Sequence changes in a minibinder against an archaeal HPr domain-containing protein

The target was an HPr domain-containing protein from Archaea.

Target sequence: MAISVRLCSGRTSFEVTTGIKIDLIKASGKLKAKVATRHILLLNYMGVDVSMYPSGRMLIKAQNEESSLKIAGYLLDELGLAEPPKT

Starting binder: NIDEEFEELFSLFEEYMEKIAKKNKKKIKIIKLLREIRGQLKDDHEELVKSDGDEEDKKSEISFLRDVVEYLKNGKWFANSFSFNFDAFEEEQ

Computed backbone of the complex, before any changes:
């Protein structure tokens, strides 16, 4: 899978695109969400606001690209969707 | 127009949020949660509009708002735990 990241135009959030469809019902069982629906998960993860879409899009209000990528990676790992590093 | 549909539903959500806050001033957790939903979703939508974002994601926002508004109309938030976990997760029947 390919994960891409870009800074949103407002410079207050980062858009992470995973290309992996996410079952938000299953995700809500593994993540502590503020609001969990099948259409969007809203959560605060490690102090950072995250919006997770079924398309695999995440809007992450982290301070920088590196933090956004780390948070996205942790979330995917918790969901069992992370692709392991090639060995 | 999908952006107009979002604005209509968002306004309806704000109306219910205000009703709940007015009638249920002691339910601090749910009121705070509703305010967080409002702010987070509005910010998300603004970014999708600015980026000419995927129409699928905008439809997700509309469906989310419909679910939230319906939940608020039905009073399920009285359970003191508005994680909106689907009792809707039980709809897999």
């Amino acid at each position: 899978m390919a994960i891409s990241v870009r800074l949103c135009s407002g410079r207050t959030s980062f858009e992470v695109t995973t290309g992996i469809k996410i079952d938000l019902i299953k995700a809500s069982g593994k993540l502590k969400a503020k609001v969990a629906t099948r259409h969007i998960l809203l959560l605060n993860y490690m102090g950072v606001d995250v919006s997770m879409y079924p398309s695999g899009r995440m809007l992450i209000k982290a301070q920088n690209e590196e933090s956004s990528l780390k948070i996205a990676g942790y979330l995917l790992d918790e969901l069992g969707l992370a692709e392991p590093p090639k060995t | 127009n999908i952006d107009e549909e979002f604005e209509e539903l968002f306004s309806l959500f704000e109306e219910y949020m205000e009703k709940i806050a007015k009638k249920n001033k002691k339910k601090i957790k749910i009121i705070k949660l509703l305010r967080e939903i409002r702010g987070q979703l509005k910010d998300d939508h603004e970014e999708l509009v600015k980026s000419d974002g995927d129409e699928e994601d905008k439809k997700s926002e509309i469906s989310f708002l419909r679910d939230v508004v319906e939940y608020l109309k039905n009073g399920k938030w009285f359970a003191n735990s508005f994680s909106f976990n689907f009792d809707a997760f039980e709809e897999e029947q």

All structures were computed, and whether a change helped binding, hurt it or left it alone was also calculated rather than measured.

1. In silico, the Q40M, E61L, F84Q variant's affinity was on par with the parent sequence, meaning the best design so far, which only an improvement replaced. Met40 and Leu61 kept packing on the target's Leu42 and Ile40, respectively, but gave up hydrogen bonds. Gln84 traded the target's Val35 for a backbone hydrogen bond at Ser28. New bonds elsewhere may have compensated.

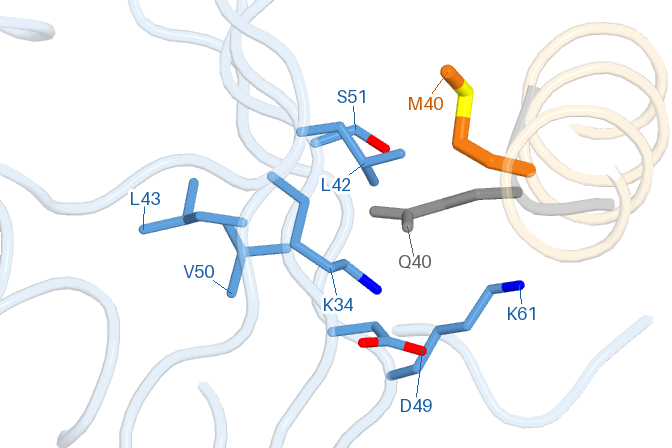
Q40M near the target's Lys34, Leu42 and Ser51, with the old side chain gray, the new one orange and target residues blue. In every panel, a dashed line is a polar contact in that particular model; the description keeps to bonds found in a majority of the models.

2. The variant with L41Q, D44P and F86E was predicted to be a far worse binder than the parent sequence. It found no reliable placement. Asp44, in helix 2, had hydrogen-bonded to the target's Ser51; proline cannot do that and disrupts helices, making it a plausible culprit.

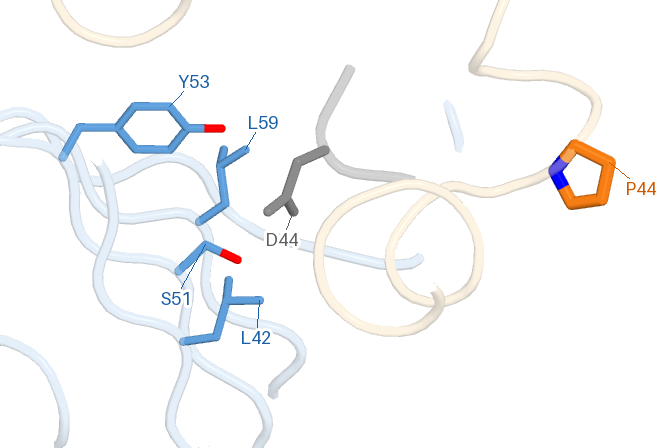
D44P, overlaid on the parent's pose, near the target's Ser51 and Leu59.

3. Carrying E61Q and F86V, the binder was expected to bind much like the parent sequence. Gln61 preserved the packing on the target's Ile40 and the hydrogen bond to Tyr53, suggesting that charge was unnecessary there. Val86 lost touch with the target's Thr37 at no evident cost.

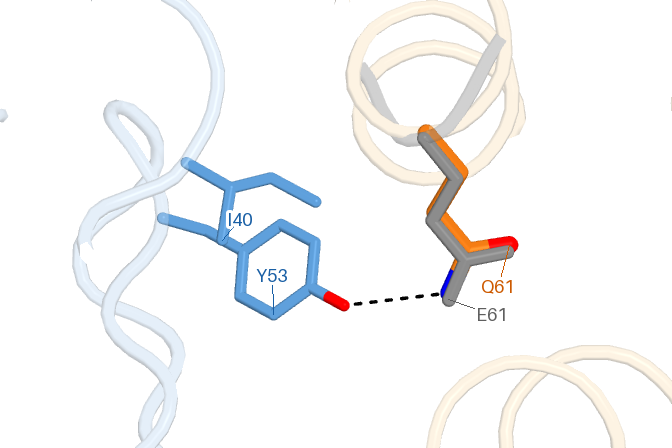
E61Q beside the target's Ile40 and Tyr53.

4. E36A, Q40E and F86Y together left predicted binding about the same. Ala36 lost the salt bridge to the target's Lys34, but Glu40 supplied one, albeit near the like-charged Asp49. Tyr86 made no lasting contact, again suggesting that this position contributed little.

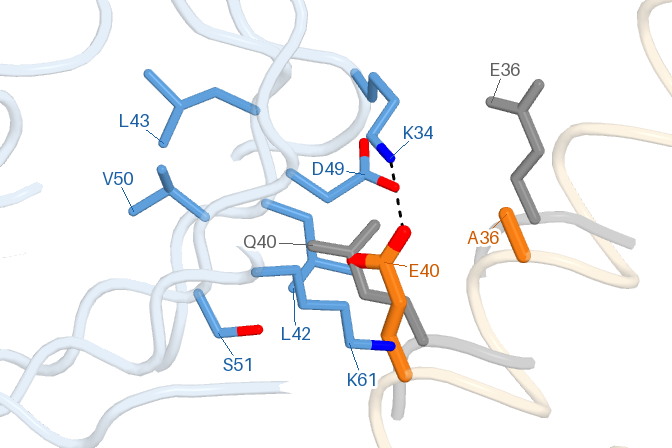
Q40E and E36A near the target's Lys34 and Asp49.

5. For E47R with E56D, the computed verdict was much weaker binding, with no dependable pose. Glu47 had lain against the target's Cys8 and bonded to the Ser9 backbone, whereas Glu56 only grazed the target. Arginine may have been repelled by the target's nearby arginines, though it was not tested alone.

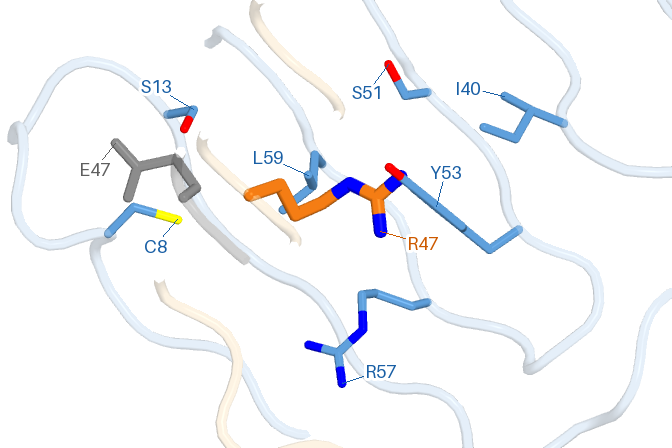
E47R, overlaid on the parent's pose, near the target's Cys8, Arg57 and Leu59.

6. In silico, the E47I, F82I variant's affinity improved, and it became the parent sequence. Ile47 gave up the backbone hydrogen bond but packed on the target's Cys8, Glu15 and Leu59, suggesting that this patch of sheet suited a compact hydrophobic group. In a binder loop, Ile82 rested on the target's Thr37, whereas Phe82 had merely brushed Lys34. Either change could have helped.

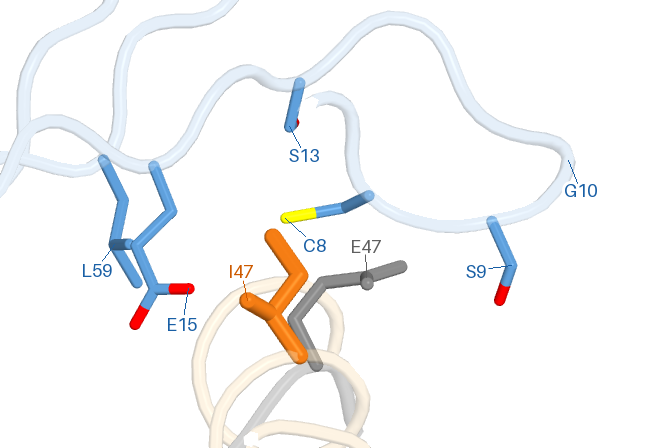
E47I near the target's Cys8, Glu15 and Leu59.

7. The E61Q, A79K variant was modelled as roughly as good a binder as the parent sequence. Glutamine again reproduced glutamate's contacts with the target's Ile40 and Tyr53, and loop position 79 stayed clear of the target. The binder's Ser83 and Asn85 lost bonds to the target's backbone without apparent penalty.

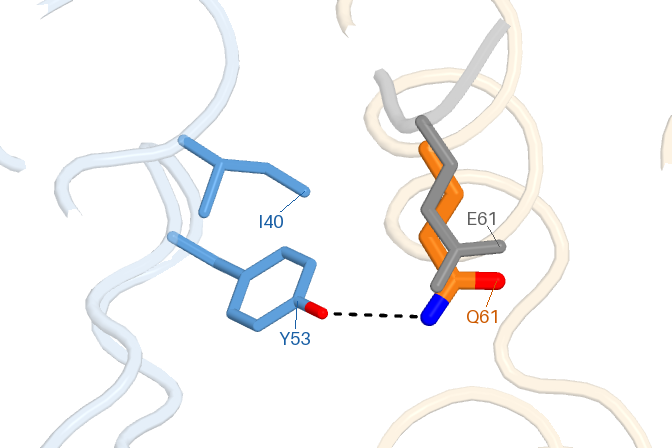
E61Q with the target's Ile40 and Tyr53.

8. Carrying L33V, D44Y and S51E, the binder was predicted to be far weaker than the parent sequence. Tyr44 packed on the target's Tyr53 and Leu59 but lost aspartate's hydrogen bonds to Ser51 and Tyr53, perhaps being too bulky for that spot. Val33 no longer packed on the target's Lys34. A new salt bridge from Glu51 to the target's Arg6 did not rescue the combination.

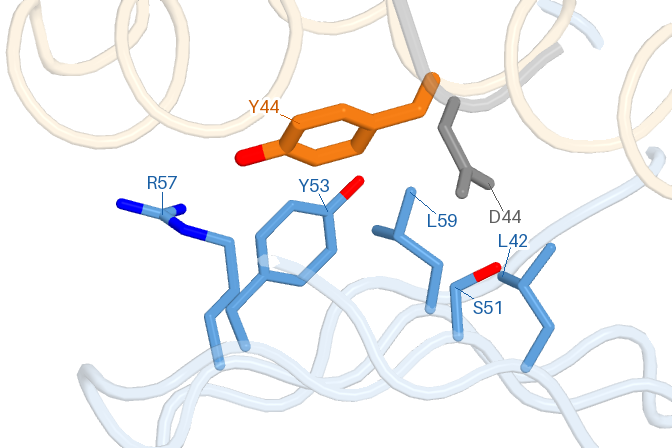
D44Y among the target's Ser51, Tyr53 and Leu59.

9. L48N with D52G made predicted binding weaker. Leu48 had packed on the target's Tyr53 and Arg57; Asn48 hydrogen-bonded to them instead, while the binder's Asp44 and Glu61 lost their bonds to Tyr53. Nonpolar cover may have suited this ring better, although glycine could also have loosened the loop at position 52, which made no stable target contact.

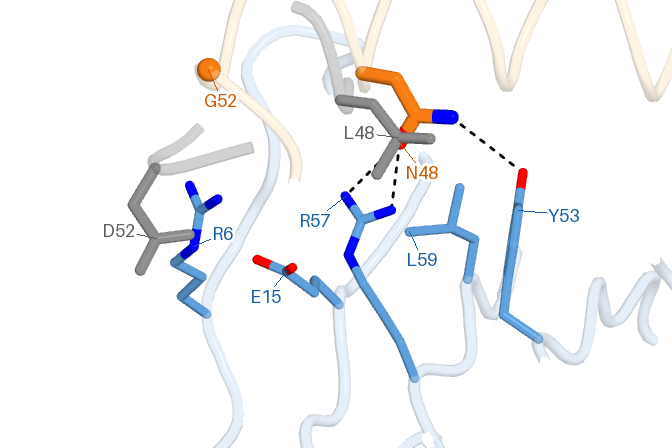
L48N and D52G, with the target's Tyr53 and Arg57.

10. For D57H with F64N, the calculation indicated greatly weakened binding, and the pose moved. Both sat in helix 3. Phe64 had covered the target's Val35, Thr37, Ile40 and Leu42, whereas Asn64 packed only on His39. His57 replaced the salt bridge to the target's Arg57 with a hydrogen bond. A hydrophobic anchor and a charge pair were thus lost together.

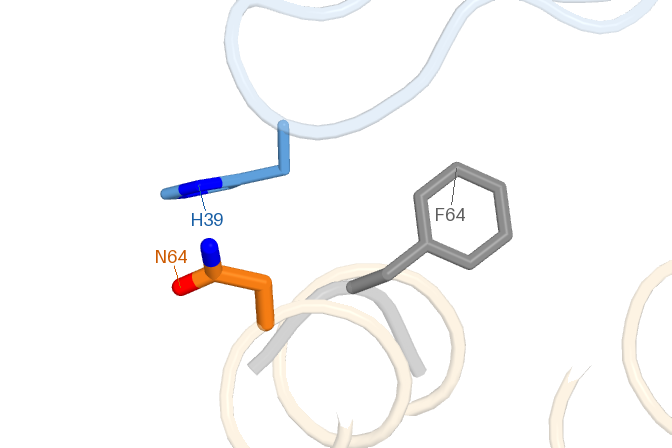
F64N near the target's His39, with the old binder overlaid on the new pose.

11. In silico, the I82Y, S83H variant's affinity roughly matched the parent sequence. Tyr82 still rested on the target's Thr37. His83, in the binder's strand, exchanged a backbone hydrogen bond with the target's Ala36 for packing on Ile25, so this edge appeared adaptable.

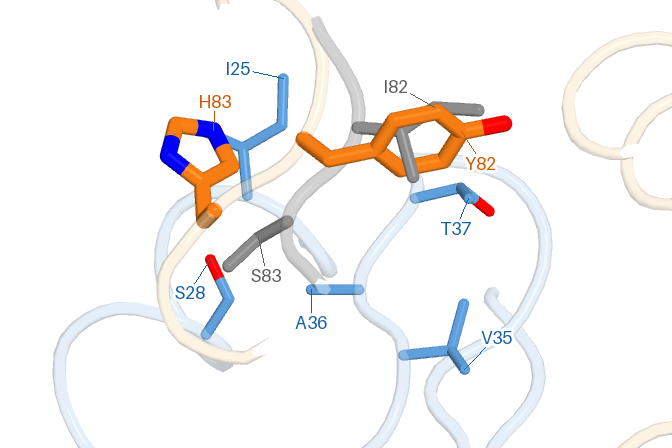
S83H and I82Y near the target's Ile25, Ala36 and Thr37.

12. The L33V, L48I, I82L variant was computed to be a much worse binder than the parent sequence, and no trustworthy complex emerged. The original residues had packed on the target's Lys34, Tyr53 and Arg57, and Thr37, respectively. Valine and isoleucine branch close to the backbone and may have fitted helix 2 poorly at these positions, but no contacts were available to confirm it.

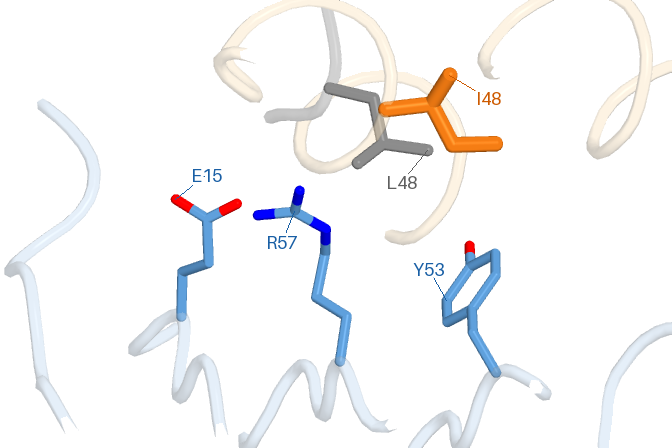
L48I, overlaid on the parent's pose, near the target's Tyr53 and Arg57.

13. Carrying D44Y and S83L, the binder was expected to be far weaker, and it lacked a convincing pose. Ser83 had paired with the target's Ala36 backbone but had already tolerated histidine. Suspicion therefore fell on Tyr44, which again displaced the small hydrogen-bonding partner of the target's Ser51 and Tyr53.

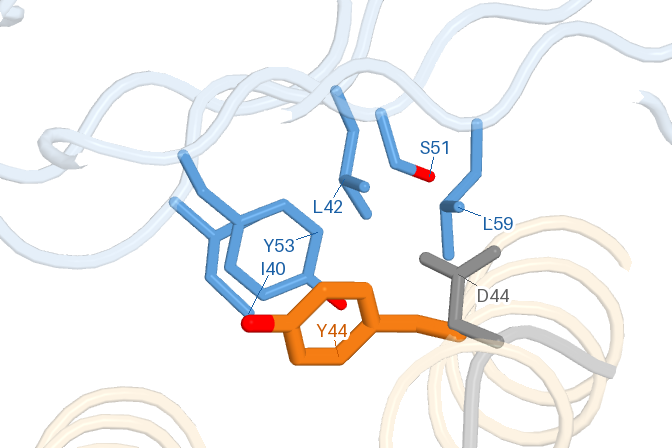
D44Y, overlaid on the parent's pose, near the target's Ser51, Tyr53 and Leu59.

14. L41F with E56L lowered predicted binding. Phe41 packed on the target's Ile40, which leucine had only skimmed, but Leu56 gave up a salt bridge to the target's Lys21. The binder's Glu36 and Asp44 also lost polar contacts, and these losses may have outweighed the added packing.

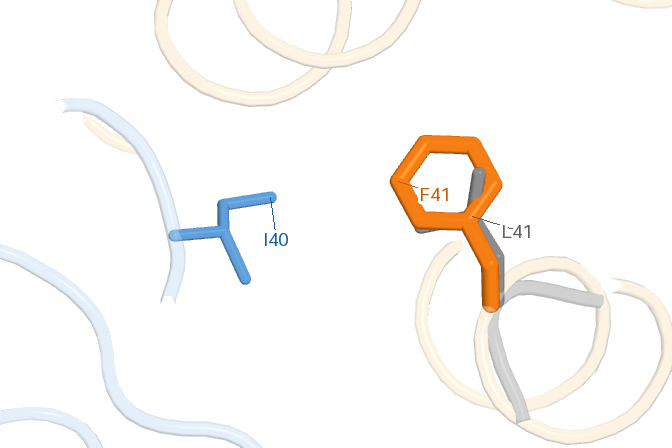
L41F beside the target's Ile40.

15. For L33Q with D43E, the predicted result was essentially unchanged binding. The longer Glu43 moved its salt bridge from the target's Lys61 to Arg11, and the binder's Asp44 took over Lys61. Gln33 lost its packing on the target's Lys34, so the gains and losses may have balanced.

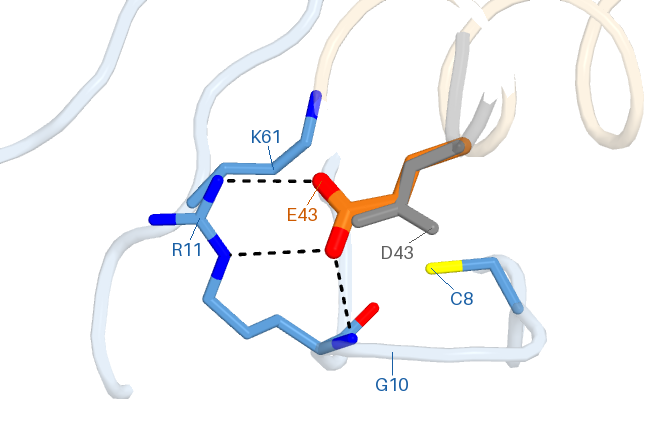
D43E near the target's Cys8, Arg11 and Lys61.

16. In silico, the E36Y, G53A, E92S variant's affinity improved, and it became the parent sequence. Tyr36 replaced a salt bridge to the target's Lys34 with packing on Lys34 and Leu42, as an aromatic ring can do against nonpolar carbons. Ser92, in helix 4, hydrogen-bonded to that lysine and touched the target's Asn44, where glutamate had made no lasting contact. Ala53 hardly reached the target's Arg57 but may have stiffened its own loop. Their contributions were not separated.

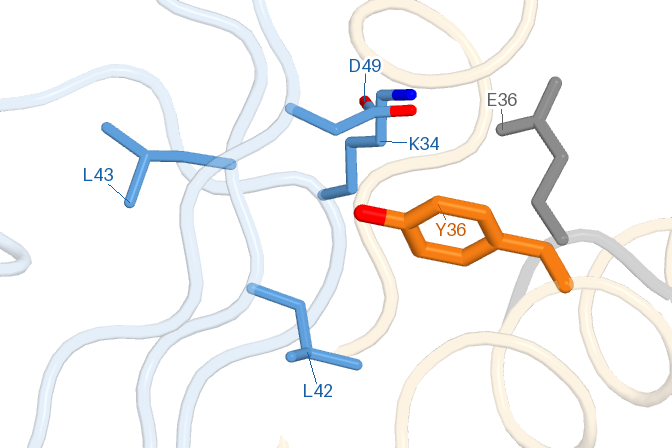
E36Y near the target's Lys34 and Leu42.

17. The Q40K, F78P, S81E variant was predicted to be a worse binder than the parent sequence. Gln40 had hydrogen-bonded to the target's Lys61; Lys40 bonded to the target's Ser51 but put a positive charge beside Lys61, a likely penalty. Loop positions 78 and 81 had little or no target contact before or after, though proline could have altered the loop.

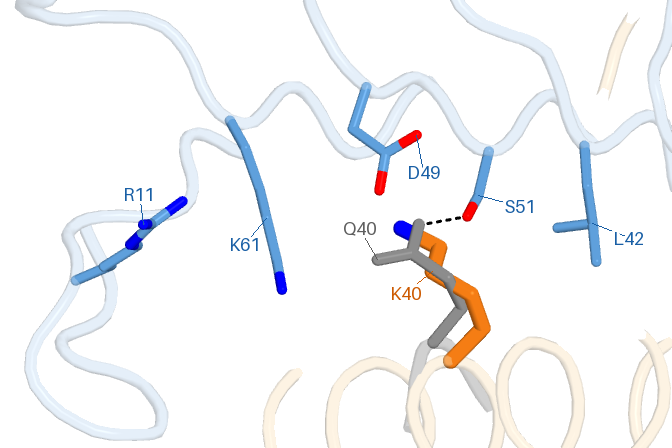
Q40K near the target's Ser51 and Lys61.

18. Carrying S60E, F64L and F84Y, the binder was modelled as weaker than the parent sequence. Leu64 kept the target's Thr37 and Ile40 but lost Val35 and Leu42, suggesting that it was too small for the patch. Glu60 left the target's Tyr53 for His39 and Pro54, while Tyr84 preserved the packing on Val35.

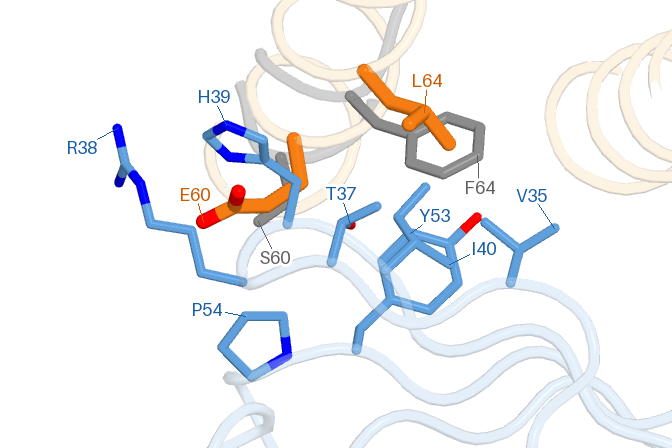
F64L and S60E near the target's Val35, His39, Ile40 and Tyr53.

The best design overall was variant 16, which carried E47I and F82I together with E36Y, G53A and E92S.

Final binder: NIDEEFEELFSLFEEYMEKIAKKNKKKIKIIKLLRYIRGQLKDDHEILVKSDADEEDKKSEISFLRDVVEYLKNGKWFANSISFNFDAFEESQ

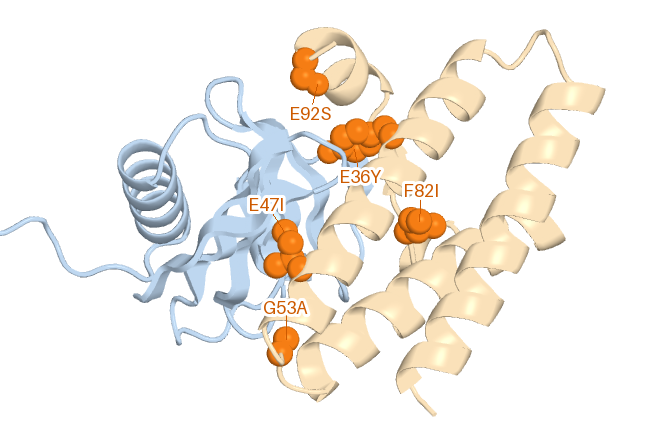
The final complex, with the target pale blue, the binder pale orange and side chains differing from the start as orange spheres.

The predictions favored a binder that covered the target's sheet with well-fitted hydrophobic groups, although every inference came from combined changes. These were Phe64 over the target's Val35, Thr37, Ile40 and Leu42, Ile47 against Cys8 and Leu59, Leu48 on Tyr53, and Tyr36 across Lys34 and Leu42. Among polar residues, they favored a small Asp44 bonding to the target's Ser51 and Tyr53, acidic Asp57 and Glu56 facing Arg57 and Lys21, and Ser92 beside Lys34. Binder positions 61, 82, 83 and 86 were more forgiving.

The predictions disfavored variants with proline or tyrosine at binder position 44, a positive charge at 40 or 47, valine at 33, asparagine or isoleucine at 48, or a smaller side chain at 64.